An alanine, small enough to leave its backbone accessible, sits in a short loop within the binding site examined here. The target is general odorant-binding protein 69a from tephritid fruit flies, and the binder is a helical minibinder of 79 residues. Every structure and every shift in binding described here comes from computation, not measurement.

Target sequence: MKSYGLYQLLFAVFMCSAITQLHAADDKAAREACIAEAKLTATDANQVRVAAVISKLIQNDSEALKCFQLCYYKQLGLIDAAGKTNAAKTLEYMSQVSGITDTSKLAAALGTCESVKGSSGCDRLYQFEKCALAKLGV

Starting binder: SEEELKEFFVKKLKKLLARLLDYYKDANPEERKELIKYSKEDIEYIFDDAKRKLKDQEFVEEVREFVDKEMAEIEALGQ

A model of the two together, with the target as the first chain:
Amino acid sequence: MKSYGLYQLLFAVFMCSAITQLHAADDKAAREACIAEAKLTATDANQVRVAAVISKLIQNDSEALKCFQLCYYKQLGLIDAAGKTNAAKTLEYMSQVSGITDTSKLAAALGTCESVKGSSGCDRLYQFEKCALAKLGV
Amino acid sequence: SEEELKEFFVKKLKKLLARLLDYYKDANPEERKELIKYSKEDIEYIFDDAKRKLKDQEFVEEVREFVDKEMAEIEALGQ
Repeated sequence: MKSYGLYQLLFAVFMCSAITQLHAADDKAAREACIAEAKLTATDANQVRVAAVISKLIQNDSEALKCFQLCYYKQLGLIDAAGKTNAAKTLEYMSQVSGITDTSKLAAALGTCESVKGSSGCDRLYQFEKCALAKLGV
Repeated sequence: SEEELKEFFVKKLKKLLARLLDYYKDANPEERKELIKYSKEDIEYIFDDAKRKLKDQEFVEEVREFVDKEMAEIEALGQ
């Protein structure tokens, strides 16, 4: 009966769900702060509220969503107030987004993508995340 | 490993559902429609990725049935 395998996997995730819910509350606060800061439209706000990966939502010329993403990175501590990337936290974030746990592969992708250019700080971060996810096969 | 990938996709989907429910419970009817629409788009993206990366397609379909059921239960709260 394959349902027992699925239930055991779901059970393991359920045992972590209280921690996930507490983290989700912190994540909600970060997203709401950045929705306000970026002055997103109601439609864009609802997109980013449920989105797993912000860069997958961004179309060309959506500077507001790119700036939401930069604010979100700052809220998560991936980028400090001076705009400097926290390498360890960014590696952890990229691991969570990609499902890859090989730290050497993650570090190589992040290092390769550090040189990307953008038309603004918001756009540069968008290009960085897009580059890194592509190197990780996402 | 295949088991690690399965855990990753289930965890990602459950985080999405938890985030959706948390926003949905306090949303007005128009916001609820948008939240559902965008969540369904992300779910399809996640399943497209899971189908490419996982060998066990029966597992993917079982998880899809679970997620579809959870989404229907959430939508019913807004009826």

At the outset, the binder's first helix reaches from target Val97 to Gly99 at one end to target Lys28 and Glu32 at the other. Its second helix passes target Thr43, Asn46 and Gln47, then the loop alanine, Ala52, and Lys56. Each variant is made from the best design so far, called the template, and compared with it.

The p.Lys53Arg variant is predicted to associate with the target more readily than the starting binder. Lys53, in the binder's second helix, only grazes target Ser98, Gly137 and Val138, whereas arginine hydrogen-bonds to the Ser98 backbone. Its longer side chain and broad guanidinium group probably make a backbone carbonyl easier to reach. This variant becomes the template.

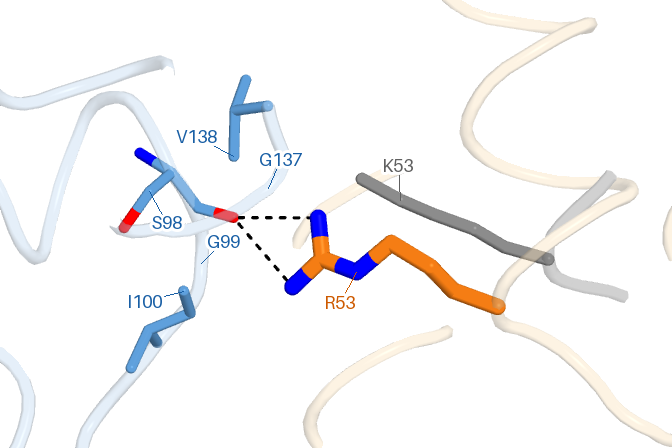
The p.Lys53Arg change, with the old side chain in gray, the new one in orange, and target residues including Ser98, Gly137 and Val138 in blue. Dashes in these pictures mark polar contacts in a single prediction; some don't hold up in repeat predictions, and the text doesn't count them.

With p.Arg53Glu, the binder is predicted to rank far below the template. The bond to target Ser98 disappears and glutamate finds no lasting partner, as expected of a carboxylate that cannot donate to a carbonyl. New contacts elsewhere, including a salt bridge from binder Asp49 to target Lys56, do not compensate. Arg53 stays.

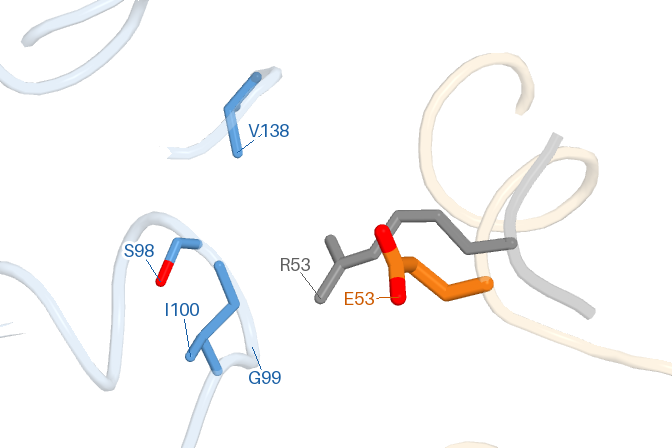
The p.Arg53Glu change beside target Ser98, Gly99, Ile100 and Val138.

Together, p.Glu31Leu, p.Tyr38Phe and p.Arg53Leu make modelled binding much weaker. All lie in the second helix. Binder position 31 still just brushes target Asn46, and Phe38 keeps tyrosine's packing against target Thr43 and Gln47 while adding Asn46. Leu53 cannot bond to target Ser98, and the binder shifts. That lost bond is a plausible cause, although the changes are not separated. None is kept.

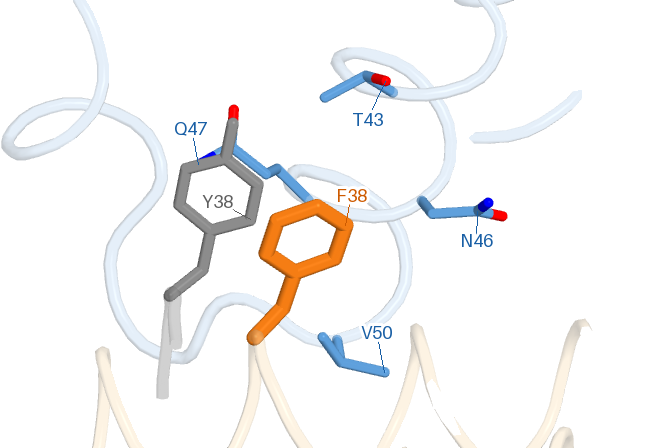
The p.Tyr38Phe change among target Thr43, Asn46, Gln47 and Val50.

Computed affinity for p.Glu70Val is essentially unaltered. Neither side chain makes sustained contact with the target from this third-helix position, which likely explains the indifference. Elsewhere, binder Lys14 meets target Cys16 and binder Tyr45 leaves target Lys56. The template keeps Glu70.

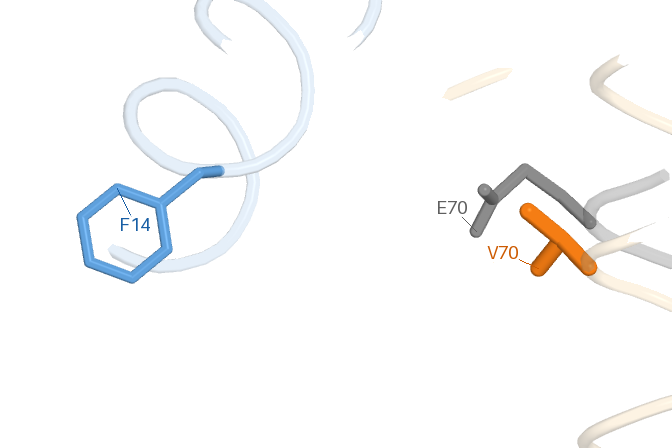
The p.Glu70Val change, shown with target Phe14.

The predicted outcome for p.Phe8Leu, set against the template, is a large loss. In the binder's first helix, Phe8 lies across target Val97, Ser98 and Gly99, while leucine reaches only Gly99. Binder Lys12 also loses its hydrogen bond to the Val97 backbone. A flat ring seems to cover this stretch in a way that a smaller, branched side chain cannot, and Phe8 is retained.

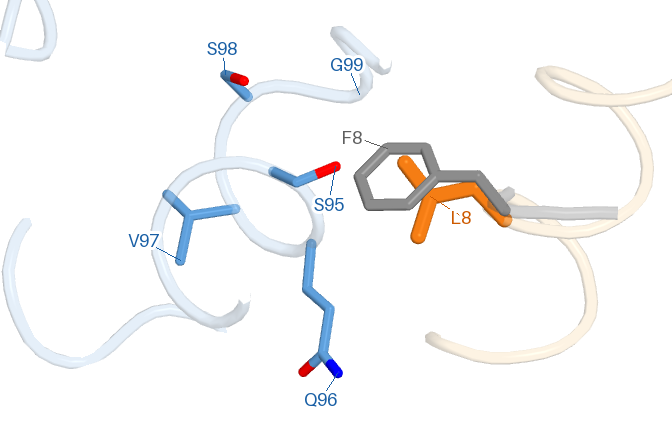
The p.Phe8Leu change beside the target segment from Ser95 to Gly99.

The p.Tyr45Ile variant is expected to bind more readily than the template. Both side chains rest against target Lys56 from the second helix, so the contacts do not explain the gain. A compact aliphatic group may simply fit the hydrocarbon stem of that lysine better. Ile45 joins Arg53 in the template.

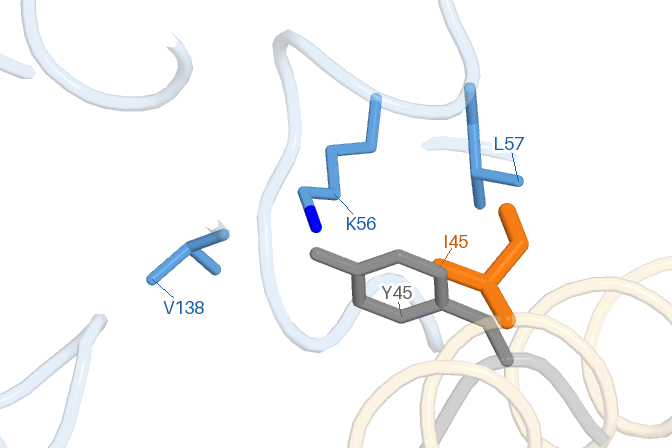
The p.Tyr45Ile change with target Lys56, Leu57 and Val138.

With p.Arg19Lys, p.Tyr23Glu and p.Leu35Glu, the design falls far below the template in predicted binding. In the template, binder Arg19 bonds to the backbone of target Ala51. Binder Tyr23 lies against target Lys28, Glu32 and Arg49 and bonds to Glu32, and binder Leu35 covers target Asn46 and Val50. The variant cannot be placed reliably, so its contacts are unknown. Shortening a donor and putting acids near Glu32 and Val50 could each be costly. The template stands.

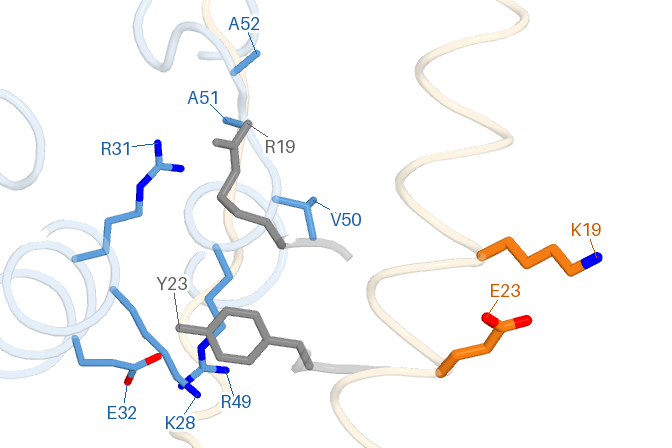
The p.Arg19Lys and p.Tyr23Glu changes, overlaid on the template's pose, with target Lys28, Arg31, Glu32 and Arg49 to Ala52.

The p.Asp49Leu change weakens predicted binding. Binder Asp49, in the second helix, only skims target Gly137 and Val138, and leucine skims Gly137 alone. The bond from binder Lys12 to target Val97 is also lost. Leucine probably finds too little surface to bury at this edge, and Asp49 remains.

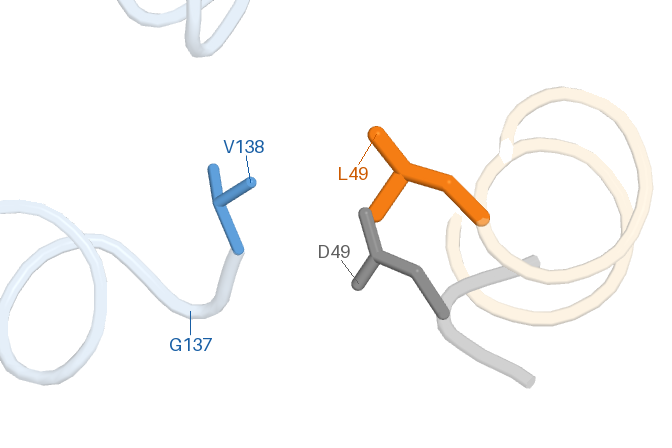
The p.Asp49Leu change near target Gly137 and Val138.

Modelled affinity for the combination of p.Phe8Pro, p.Tyr38Gln and p.Asp42Met is severely compromised. Binder Pro8 touches only target Gly99 and may distort the first helix. Binder Gln38 trades target Thr43 for Asn46. Binder Met42 lies against target Ala51 and Leu57 but lacks aspartate's hydrogen bond to the Ala52 backbone, and the pose moves. Losing Phe8 is already very damaging alone, so the cost of the other changes is unclear. The variant is dropped.

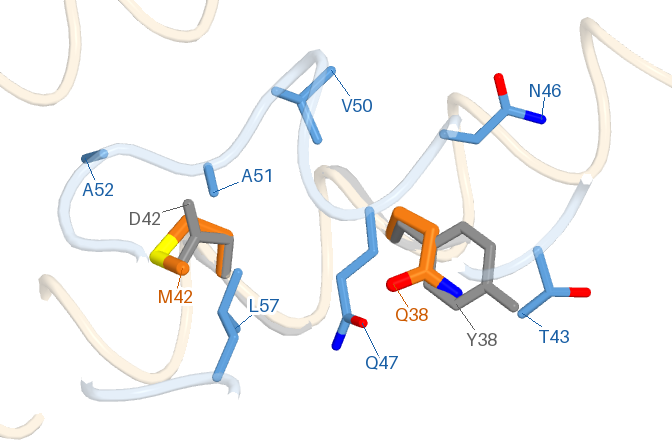
The p.Asp42Met and p.Tyr38Gln changes, with the old binder overlaid on the new pose, near target Thr43, Asn46, Gln47, Ala52 and Leu57.

For p.Tyr23Gln, p.Tyr38Gln and p.Asp42Met together, the computed result is a heavy loss. No dependable pose emerges, even with binder Phe8 present. The changes remove the rings that sit against target Arg49 and Gln47, along with the carboxylate that bonds to target Ala52, which may leave too little to orient the binder. Nothing carries forward.

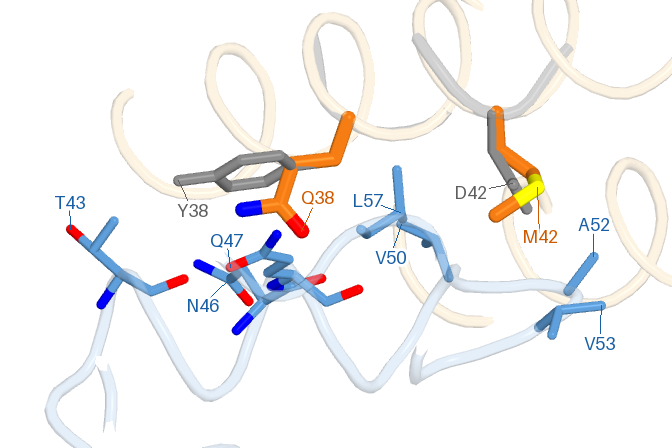
The p.Tyr38Gln and p.Asp42Met changes, overlaid on the template's pose, with target Thr43, Asn46, Gln47, Ala52 and Leu57.

A variant carrying p.Leu16Phe, p.Ile45His and p.Asp49Glu is predicted to associate less readily than the template. Binder Phe16 presses on target Val50, which leucine only grazes, but the pose shifts and binder Leu20 loses that same valine. Binder His45 gives up the contact with target Lys56, and binder Glu49 remains peripheral. The larger ring may be displacing existing packing, though no single change can be blamed. The template is unchanged.

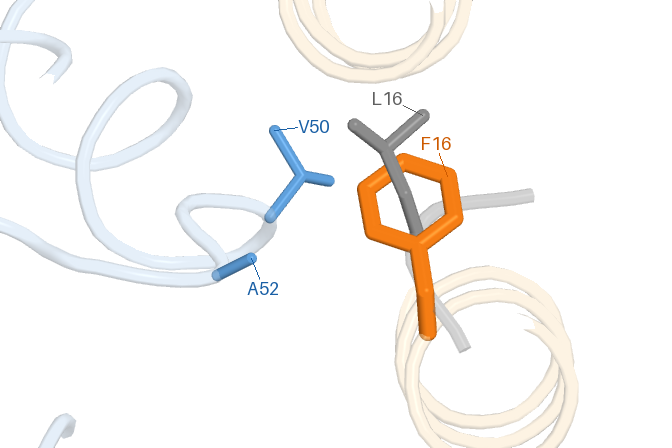
The p.Leu16Phe change beside target Val50 and Ala52.

With p.Asp42Asn, the binder likely ranks below the template, according to the prediction. Asparagine keeps the hydrogen bond to the backbone of target Ala52, but its packing moves from target Ala52 and Leu57 to Ala51. Because the side chains are nearly the same size, the result suggests that a charged acceptor suits this loop better than a neutral amide. Asp42 is kept.

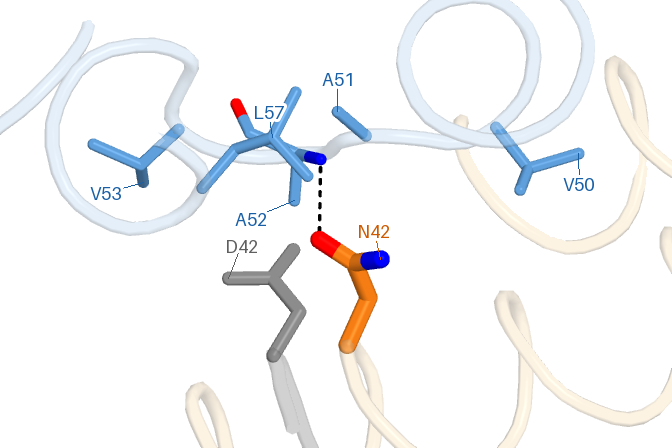
The p.Asp42Asn change with target Val50 to Val53 and Leu57.

Combining p.Leu35Asn, p.Tyr38His and p.Asp42Ile makes computed binding far weaker. Binder Asn35 loses target Val50 and scarcely reaches Asn46, while binder His38 exchanges target Thr43 for Asn46. Binder Ile42 contacts target Val50, Ala51 and Leu57 but cannot bond to Ala52. The pose shifts and first-helix contacts fall away too. Added hydrophobic contact at the loop apparently cannot offset these combined losses, and the variant is set aside.

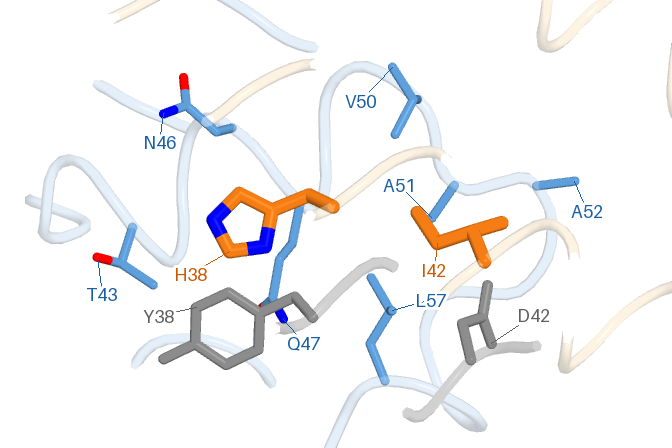
The p.Asp42Ile and p.Tyr38His changes among target Thr43, Asn46, Gln47, Val50 to Ala52 and Leu57.

Predicted affinity with p.Glu31Asp, p.Asp42Asn and p.Arg53Ala is reduced. Binder Asp31 gains a hydrogen bond and packing with target Asn46, and binder Asn42 still bonds to target Ala52, but binder Ala53 cannot reach target Ser98. Earlier variants make the changes at positions 42 and 53 the likely liabilities, and they would obscure any effect of Asp31. The template stays as it is.

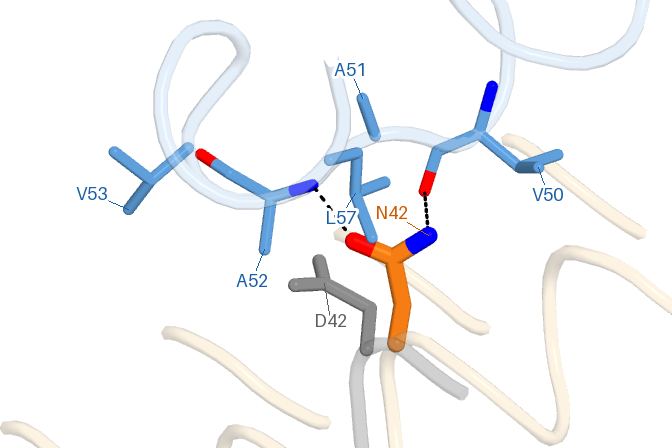
The p.Asp42Asn change beside target Val50, Ala51, Ala52, Val53 and Leu57.

The modelled outcome for p.Lys6Val, p.Tyr23His and p.Glu31Asp, relative to the template, is a gain. Binder Val6 meets target Tyr7, where lysine has no lasting contact, and binder Asp31 again bonds to target Asn46. Binder His23 keeps target Arg49 but gives up Lys28 and Glu32. The pose shifts, bringing binder Lys14 onto target Phe14 and binder Phe66 onto target Met15. The new hydrophobic packing and the Asn46 bond may outweigh what tyrosine supplies, but the credit belongs to the set. All three changes enter the template.

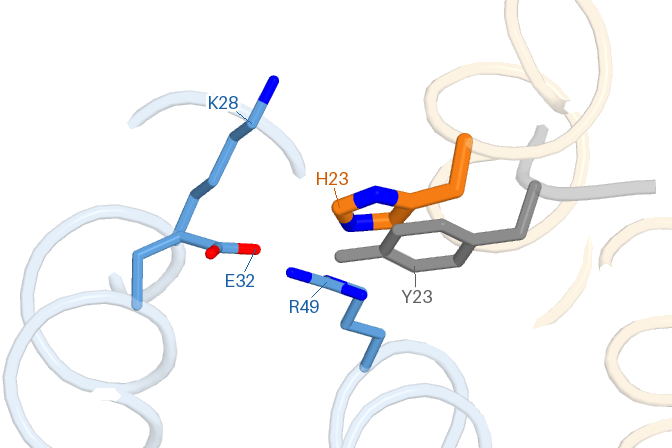
The p.Tyr23His change with target Lys28, Glu32 and Arg49.

The p.Leu16Gln variant is expected to engage the target less readily than this template. Leu16, in the binder's first helix, now rests on target Ala52. Glutamine instead bonds to the backbone of target Val50, while binder Leu20 and Leu35 both lose that valine. Despite some new contacts nearby, a polar group seems to unsettle this hydrophobic cluster. Leu16 stays.

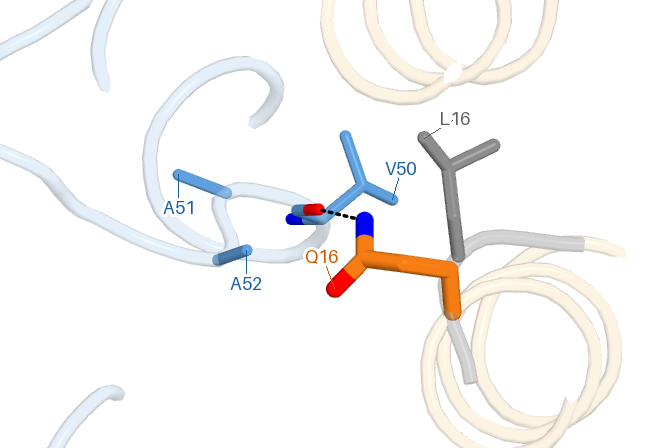
The p.Leu16Gln change beside target Val50, Ala51 and Ala52.

With p.Glu34Ala, the design is predicted to be a poorer binder than the template. From the second helix, Glu34 hydrogen-bonds to target Thr43 and Asn46, whereas alanine merely touches Asn46. The salt bridge from binder Glu41 to target Lys56 also goes, as does the bond from binder Asp42 to target Val53. Glu34 may therefore help to seat the whole helix, and it is retained.

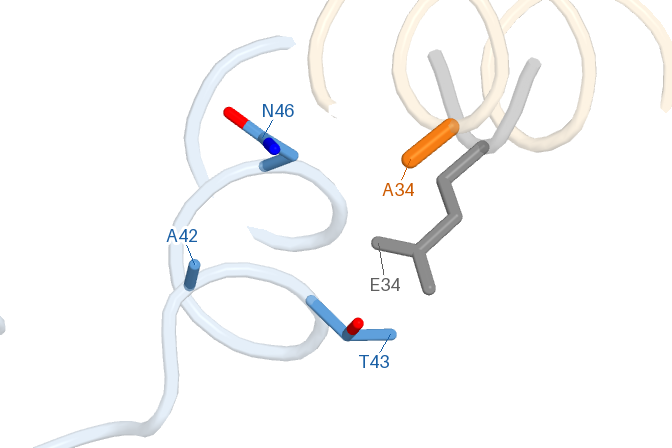
The p.Glu34Ala change with target Ala42, Thr43 and Asn46.

The p.Asp42Glu change makes modelled binding weaker. In this template, binder Asp42 bonds to the backbone of both target Ala52 and Val53. Glutamate keeps only the Ala52 bond, and binder Lys12, Leu16 and Arg19 each lose contact with a target partner. The charge is the same, so the extra methylene probably spoils the fit against the loop. Asp42 remains.

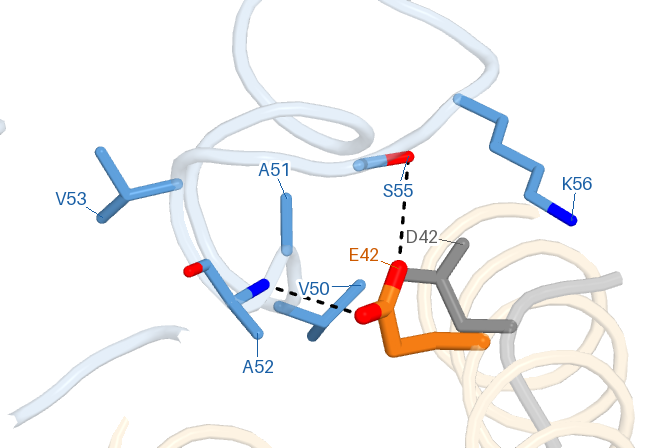
The p.Asp42Glu change with target Val50 to Val53, Ser55 and Lys56.

The best design overall carries p.Lys6Val, p.Tyr23His, p.Glu31Asp, p.Tyr45Ile and p.Lys53Arg, and its predicted binding is far better than that of the starting binder.

Final binder: SEEELVEFFVKKLKKLLARLLDHYKDANPEDRKELIKYSKEDIEIIFDDAKRRLKDQEFVEEVREFVDKEMAEIEALGQ

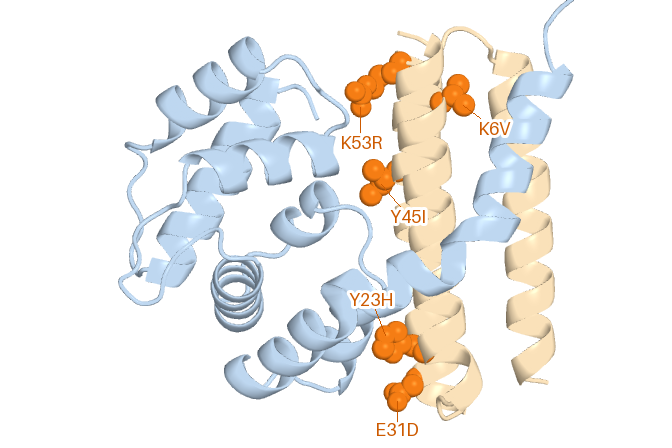
The final complex, with the target in pale blue, the binder in pale orange, and side chains that differ from the start as orange spheres.

The predictions favor a binder that fits this target's exposed backbone closely. At target Val97 to Gly99, that means an aromatic ring at binder position 8 and an arginine at position 53 to donate to the Ser98 backbone. At target Ala52 and Val53, it means a short carboxylate at binder position 42, where even asparagine and glutamate fall short. Nonpolar packing surrounds this loop, with binder Leu16, Leu20 and Leu35 around target Val50 and Ala52, and binder Ile45 against target Val53 and Lys56.

Toward target Thr43 and Asn46, the predictions favor a hydrogen-bonding side chain such as binder Glu34. Binder Val6, His23 and Asp31 are supported only as a group, and Arg19 and Tyr38 look worth keeping, although neither is changed alone. The substitutions to avoid are those that shrink the ring at binder position 8, remove the donor at 53, alter the length or charge at 42, truncate 34, put a polar group at 16, or add a hydrophobic one at 49, where it has little to bury.